Target, a RelE family toxin from a type II toxin-antitoxin system of Lentisphaera: MSNYKIEFKKSALKEIEKINKTDAKKIMIRIGELASEPRPFNCIKLTNDDKYRVRVGDYRVLYEIIDELLVINVVKIKHRKEVYKQN

Starting binder, a nanobody: QVKLEESGGGLVQAGGSLRLSCAASERSASESVMAWFRQAPGAEREFVAVISAGGERTYYADSVKGRFTISRDNAKVTVYLQMNNLKREDTAVYFCAVLRSRSSVTRPESYDYWGQGTQVTVSS

Computed backbone of the complex, before any changes:
């Protein structure tokens, strides 16, 4: 059984800290589920930059899968209405 | 801008060991996937080993698996390559590199920042 290690970019950790506790818990649970299923049925692959996206309520989680390392790197966590602002 | 400086190369007898180090100038490198590549004269750069940002996951080229160990010390922003049971075919310039945010970790074009390299020469 392969379990992926979940890693976070520092900026993604800061984004989750600003989200209310209820939504942050839901987001963290869904991120944790990626460890055993990195490509859930409802994920979207963003082919141009080799990233994946899942929805959790009103939020979108952008992540990378590095199969050779069995690592998922969470890159960005944004409310769906904030997708126009990239830092 | 990340500056990478490799060290620890040199001349070693076949069967011997060396430990390479790669120090990064920017703390941000401790949040990045880092890798070692090598280049023999007249050859293309080839993948050697890669380590996750957290340091807990590694992947190796088949030619070095079981003999080389990649590790990192994120407090020192440094990546290491312990090379054991060295063979003549390990002779090359060794480069460390920092991954751009791509998932193709074994290809040189996935890496944005490279060191200048350190020579490893394995004599019989």
């Amino acid at each position: 059984m392969s379990n992926y290690k979940i890693e976070f970019k520092k900026s993604a950790l800061k984004e989750i800290e600003k989200i209310n506790k209820t939504d942050a818990k839901k987001i963290m649970i869904r991120i944790g589920e990626l460890a055993s299923e990195p490509r859930p049925f409802n994920c979207i692959k963003l082919t141009n930059d080799d990233k994946y996206r899942v929805r959790v309520g009103d939020y979108r989680v952008l992540y990378e899968i590095i199969d050779e390392l069995l690592v998922i790197n969470v890159v960005k966590i944004k409310h769906r209405k904030e997708v126009y602002k990239q830092n | 801008q990340v500056k990478l400086e490799e060290s620890g190369g040199g001349l070693v007898q076949a069967g011997g060991s060396l430990r390479l180090s790669c120090a990064a100038s920017e703390r941000s490198a401790s949040e990045s996937v880092m890798a070692w590549f090598r280049q023999a004269p007249g050859a293309e750069r080839e993948f050697v080993a890669v380590i996750s940002a957290g340091g807990e996951r590694t992947y190796y080229a088949d030619s070095v698996k079981g003999r080389f160990t990649i590790s990192r010390d994120n407090a020192k922003v440094t990546v290491y390559l312990q090379m054991n049971n060295l063979k003549r075919e390990d002779t090359a310039v060794y480069f460390c590199a920092v991954l751009r945010s791509r998932s193709s970790v074994t290809r040189p074009e996935s890496y944005d920042y490279w060191g200048q390299g350190t020579q490893v020469t394995v004599s019989s």

The site spans the target's Asn3 to Lys10, Asp49 and Asp50, and Glu64 to Asn73, much of it strand. The binder's CDR2 faces target Lys5, Glu7 and Leu69, its CDR3 faces Asp50, Ile66 and Glu68, and its CDR1 reaches Lys10. Numbering is sequential along each chain, not by an antibody scheme. All structures and outcomes here are computed rather than measured. Each design changes the baseline, the best binder so far.

Where does glutamate 56 to lysine land relative to the baseline? Far below it in the prediction. Glu56 in CDR2 forms a salt bridge with target Lys5, whereas the variant finds no reliable pose. Two facing lysines probably repel.

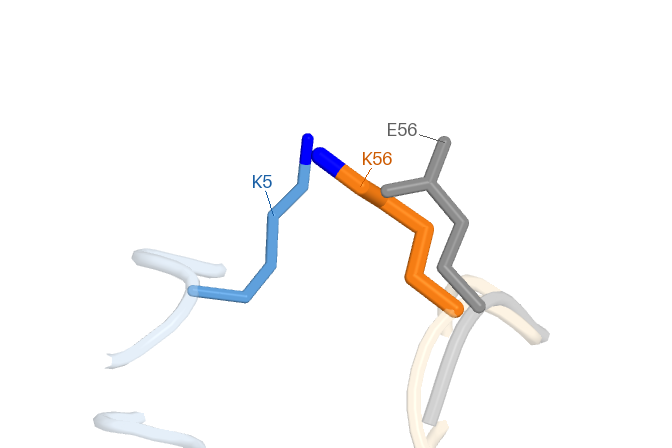
Glutamate 56 to lysine, laid onto the earlier pose by target Lys5, with the old side chain gray, the new orange and the target blue. Each close-up shows one of several predicted models, with close polar atoms joined by dashes; the text follows the consensus of the predictions, so the two can differ.

Could isoleucine 51 to phenylalanine, with valine 105 to leucine, weaken the interaction? Yes, a large loss is predicted. Ile51 in CDR2 grazes target Leu69, and Val105 in CDR3 rests against Ile66 and Glu68. With both enlarged, no convincing complex forms. Crowding is plausible at either position.

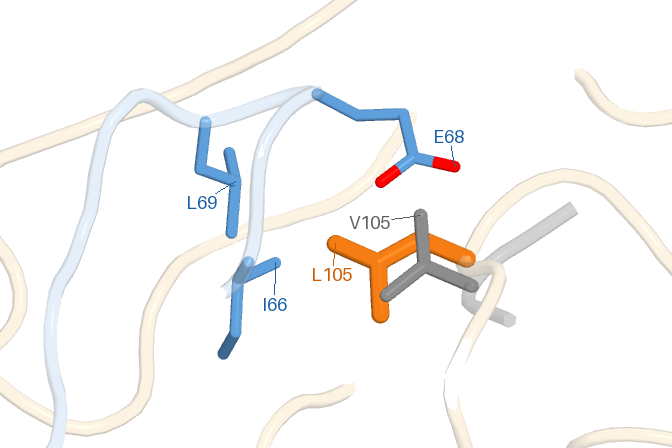
Valine 105 to leucine, near target Ile66, Glu68 and Leu69.

In the model, does serine 104 to alanine tighten or loosen the complex? Neither, so the baseline stays. Ser104 in CDR3 only brushes target Asp50 and alanine makes no lasting contact, suggesting that the hydroxyl contributes little.

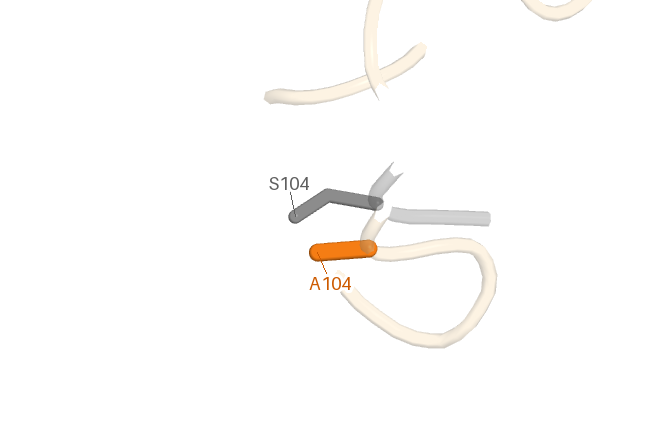
Serine 104 to alanine, with no target residue close enough to draw.

Would you tell me whether serine 52 to glycine binds more tightly or more loosely? Much more loosely, by prediction. Ser52 in CDR2 hydrogen-bonds to target Glu7. Glycine has no hydroxyl and may make the loop floppier, and the pose becomes uncertain.

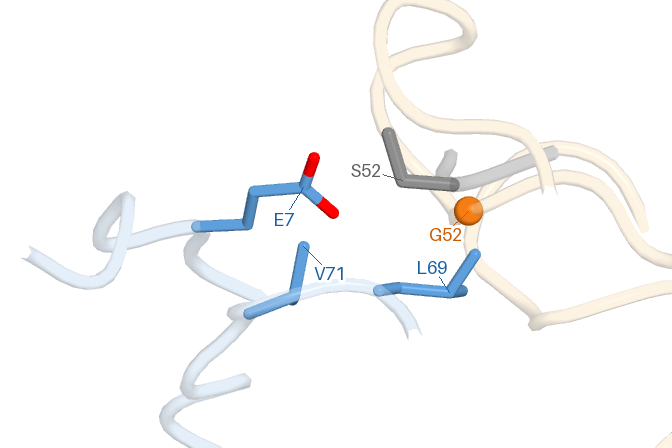
Serine 52 to glycine, near target Glu7, Leu69 and Val71.

Should I expect glutamate 56 to threonine, with valine 105 to alanine, to boost binding? Yes, a boost is predicted, and this becomes the baseline. Position 56 trades its salt bridge for packing and hydrogen bonds with target Glu7, through both side chain and backbone. Ala105 leaves target Ile66 but adds a backbone hydrogen bond to Glu68. Binder Ser52 gains contact with target Val71, while Ser103 loses its bond to Asp50. Neither change can be credited alone.

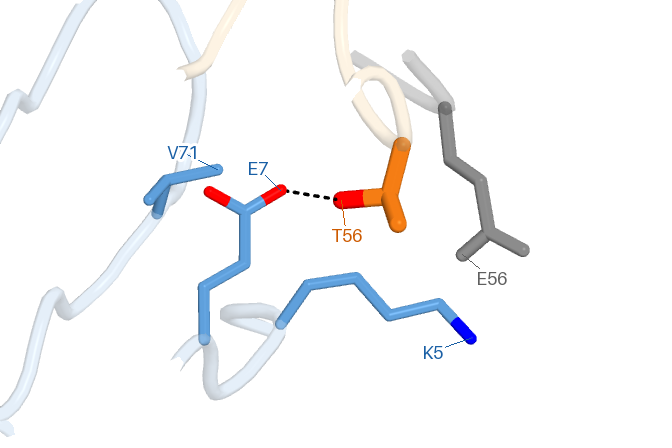
Glutamate 56 to threonine, near target Lys5, Glu7 and Val71.

Briefly: glycine 54 to glutamate and binding? A predicted improvement, which is carried forward. This CDR2 position keeps its backbone hydrogen bond to target Glu7, now packs against that residue, and bonds to the backbone of Phe8. Binder Ser103 regains a bond to target Asp50, though Thr56 loses its backbone bond to Glu7. The gains apparently outweigh bringing two negative charges together.

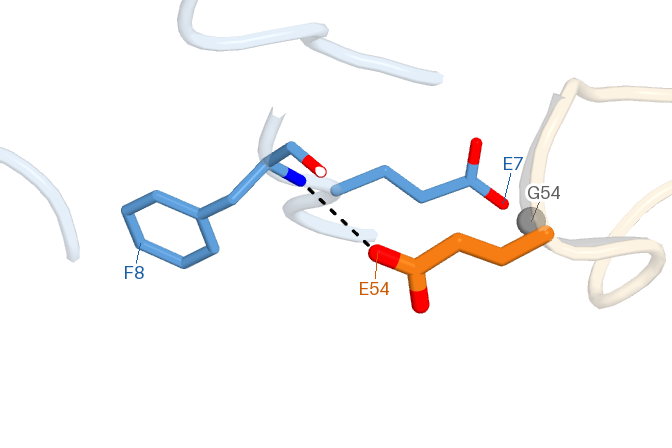
Glycine 54 to glutamate, near target Glu7 and Phe8.

Where does threonine 106 to alanine land? Below the baseline, in the model. Thr106 in CDR3 leans on target Glu68, which alanine scarcely reaches, so the lost packing probably matters.

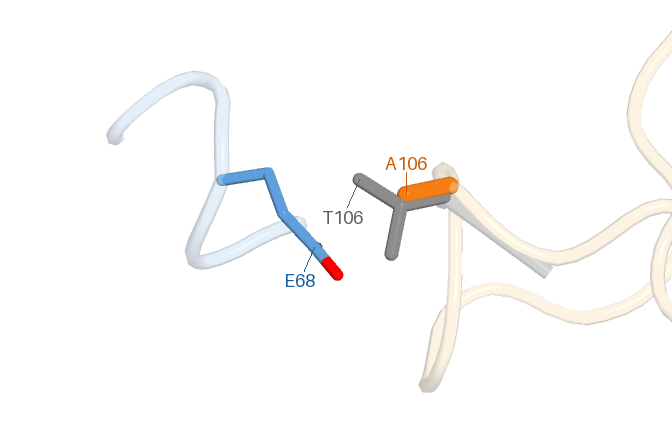
Threonine 106 to alanine, beside target Glu68.

Could isoleucine 51 to tryptophan, with arginine 57 to tyrosine, weaken the interaction? Yes, severely, the model suggests. Ile51 hardly meets target Leu69, but Arg57 in CDR2 hydrogen-bonds to the backbones of target Asn3, Leu69 and Leu70 and lies against Lys5, Leu69 and Val71. The variant has no dependable pose. Tyrosine is unlikely to reproduce that network, though tryptophan's bulk could also be responsible.

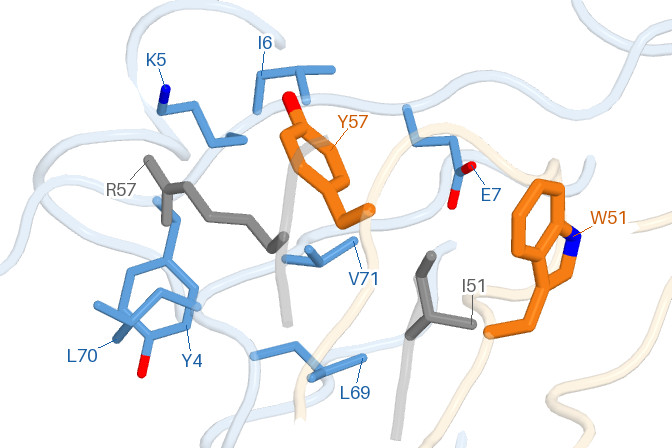
Arginine 57 to tyrosine and isoleucine 51 to tryptophan, near target Lys5, Glu7, Leu69, Leu70 and Val71.

In the model, does serine 52 to lysine tighten or loosen the complex? It loosens it greatly, leaving no credible pose. Lysine could in principle pair with target Glu7, but it is probably too long for the space where serine bonds to Glu7 and touches Val71.

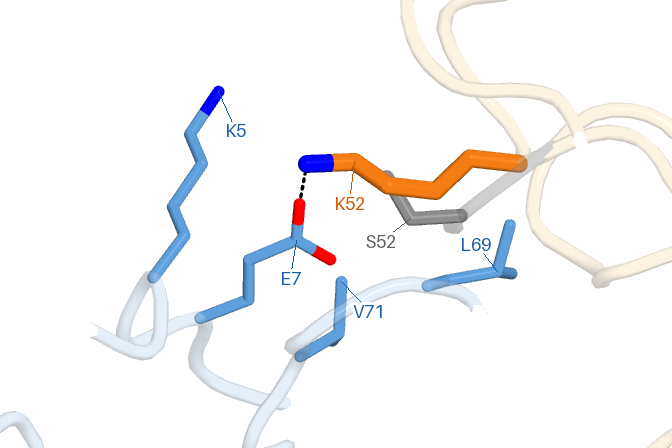
Serine 52 to lysine, near target Lys5, Glu7, Leu69 and Val71.

Does glutamate 54 to arginine bind more tightly or more loosely than the baseline? Far more loosely, by prediction. Glu54 bonds to target Glu7 and Phe8, whereas the variant adopts a different pose in which Arg54 has no stable partner. An opposite charge near Glu7 is evidently not enough, and arginine may fit poorly.

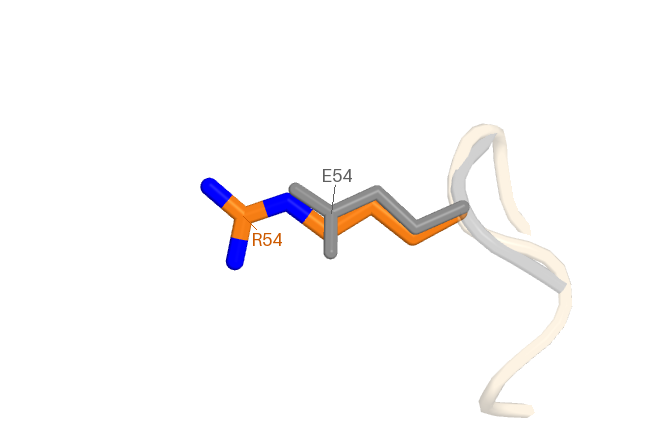
Glutamate 54 to arginine, with the old binder laid onto the new pose and no target residue close enough to draw.

Should I expect serine 52 to histidine, with tyrosine 59 to asparagine, to boost binding? No, expect a steep decline. His52 keeps the bond to target Glu7 and adds packing on Leu69. Asn59 in CDR2 touches Glu68 as tyrosine does and adds a bond to its backbone. However, binder Glu31 lets go of target Lys10, and Val33 of Ile66. The pair may shift the binder enough to cost it these CDR1 contacts.

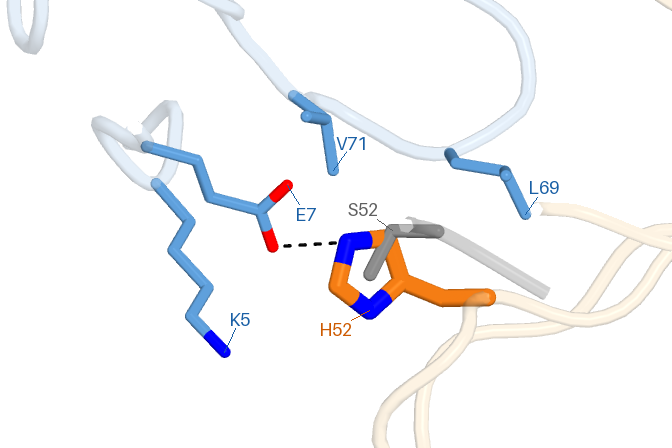
Serine 52 to histidine, near target Lys5, Glu7, Leu69 and Val71.

Briefly: glycine 55 to tyrosine, with tyrosine 59 to phenylalanine, and binding? A large predicted impairment. CDR2 position 55 still only skims target Glu7, and 59 still rests on Glu68. Binder Ser52 loses target Val71, and Ser101 its bond to the Asp49 backbone. The loop may need glycine's flexibility, but the changes are not separated.

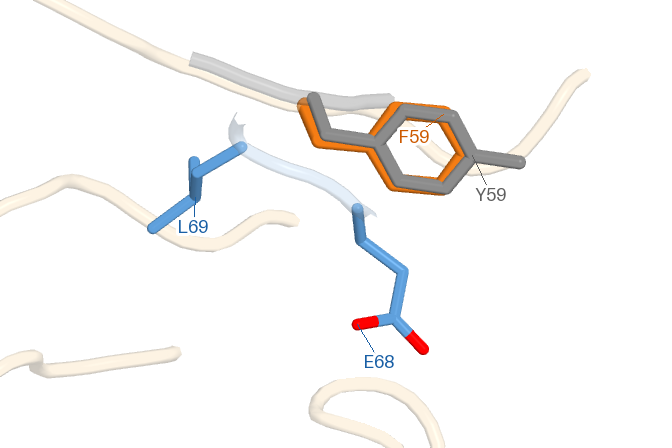
Tyrosine 59 to phenylalanine, near target Glu68 and Leu69.

Where does leucine 99 to phenylalanine, with alanine 105 to arginine, land? Far below the baseline in the prediction, without a settled pose. Leu99 in CDR3 grazes target Ile66, while Ala105 sits against Glu68 and bonds to it through the backbone. Either larger side chain might disturb this fit.

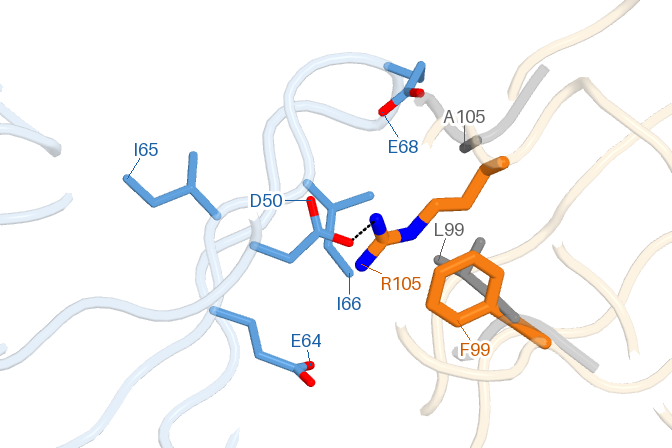
Alanine 105 to arginine and leucine 99 to phenylalanine, near target Asp50, Glu64, Ile66 and Glu68.

Could tyrosine 59 to histidine weaken the interaction? Unlikely; predicted binding stays similar, and the baseline stands. Histidine's ring packs against target Glu68 as tyrosine's does, which seems sufficient here, although binder Ser101 and Ser103 lose bonds to target Asp49 and Asp50.

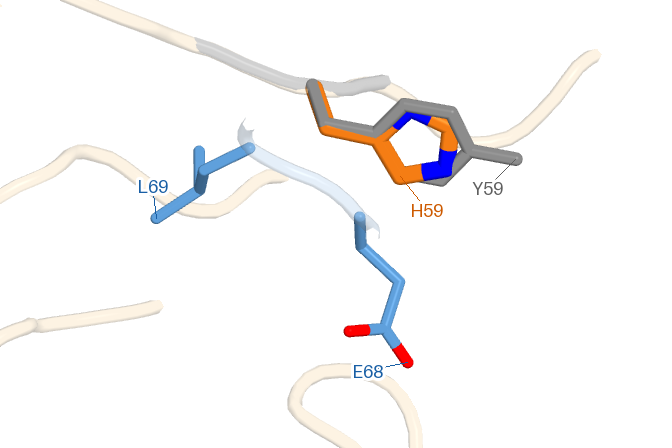
Tyrosine 59 to histidine, near target Glu68 and Leu69.

In the model, does alanine 105 to histidine tighten or loosen the complex? It loosens it greatly. Histidine keeps alanine's contacts, adds a side-chain bond to target Glu68 and reaches Ile66. Yet binder Glu31 loses its bond to target Lys10, Val33 leaves Ile66, and Tyr59 leaves Glu68. The ring may make room for itself at the expense of the wider interface.

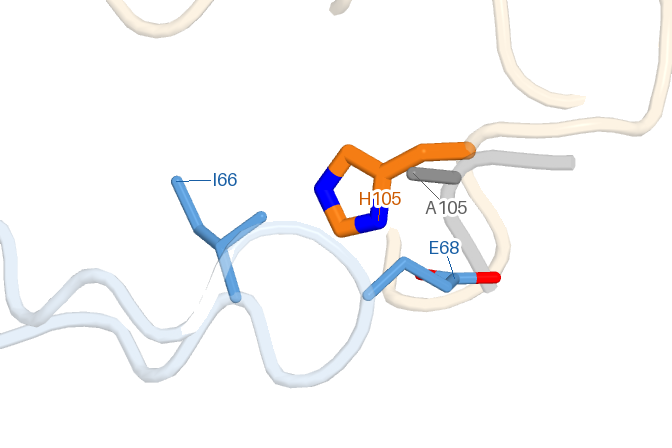
Alanine 105 to histidine, near target Ile66 and Glu68.

Would you say isoleucine 51 to leucine binds more tightly or more loosely? More loosely, the model says. Both residues barely reach target Leu69, but binder Ser52 loses target Val71, Glu54 its bond to Phe8, and Val33 its contact with Ile66. Ser101 does gain contact with target Glu64. Isoleucine probably helps by holding CDR2 in shape.

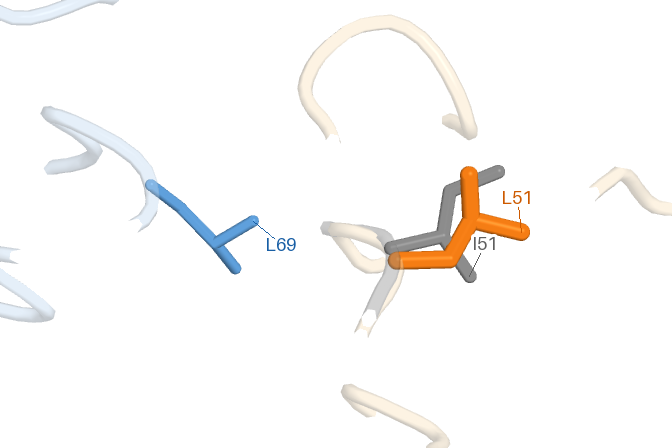
Isoleucine 51 to leucine, beside target Leu69.

Should I expect arginine 102 to proline to boost binding? Yes, a gain is predicted, and this becomes the baseline. Arg102 in CDR3 only brushes target Asp50, whereas proline nestles against Asp50 and Glu64. Binder Ser103 gains a side-chain bond to Asp50, while Ser101 gives up the Asp49 backbone. Proline may stiffen the loop in a suitable shape.

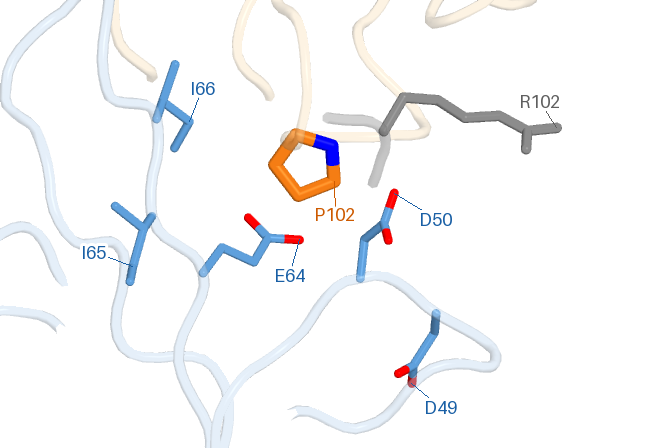
Arginine 102 to proline, near target Asp49, Asp50, Glu64 and Ile66.

Briefly: serine 101 to aspartate and binding? A severe predicted loss, with no trustworthy pose. Ser101 in CDR3 hydrogen-bonds to target Asp50, and aspartate likely replaces that bond with repulsion.

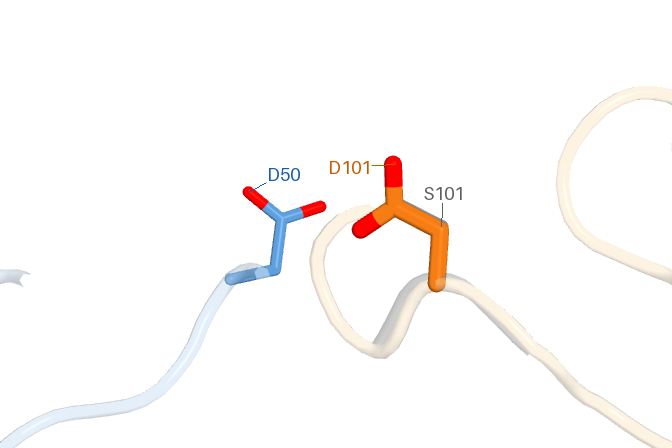
Serine 101 to aspartate, laid onto the earlier pose beside target Asp50.

Where does alanine 105 to arginine land on its own? Far below the baseline in the model. Alanine's packing and backbone bond with target Glu68 give way to an unresolved pose, even without Phe99. As with histidine, bulk is the likely problem, despite the complementary charge.

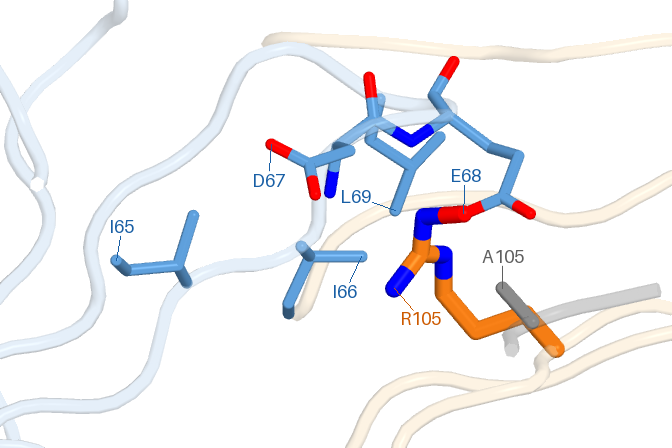
Alanine 105 to arginine, near target Ile66, Asp67, Glu68 and Leu69.

The best design carries Glu54, Thr56, Pro102 and Ala105. It is predicted to bind far better than the start, with a confidently modelled interface.

Its sequence is: QVKLEESGGGLVQAGGSLRLSCAASERSASESVMAWFRQAPGAEREFVAVISAEGTRTYYADSVKGRFTISRDNAKVTVYLQMNNLKREDTAVYFCAVLRSPSSATRPESYDYWGQGTQVTVSS

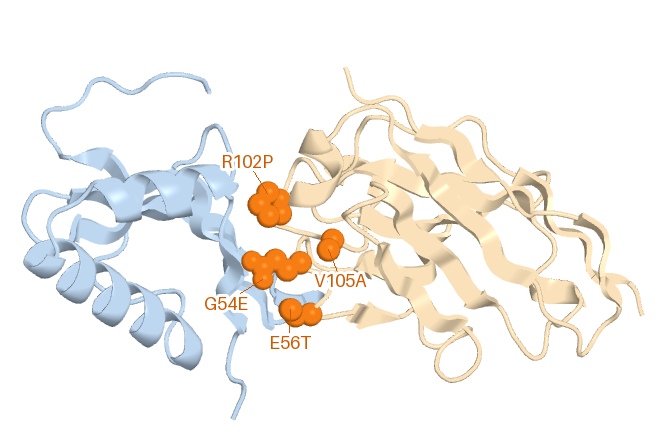
The final complex, with the target pale blue, the binder pale orange and the changed side chains as orange spheres.

Against this target, the predictions favor a CDR2 that hydrogen-bonds to Glu7 and Phe8 through small hydroxyl residues at 52 and 56 and glutamate at 54. They favor keeping Ile51 to support that loop, and Arg57 to grip the target backbone. Binder Val33 and Val50 cover target Leu69, while Glu31 holds Lys10. Around target Glu68, they favor a small residue at 105, threonine at 106, and tyrosine or histidine at 59. Target Asp50 suits serines at 101 and 103 with proline between them.

The predictions disfavor extra bulk at 51, 52 and 105, glycine at 52, lysine at 56 and aspartate at 101. Although much of the site is acidic, every design that introduces a lysine or arginine fares much worse, so fit and hydrogen bonding appear to be better guides than charge alone.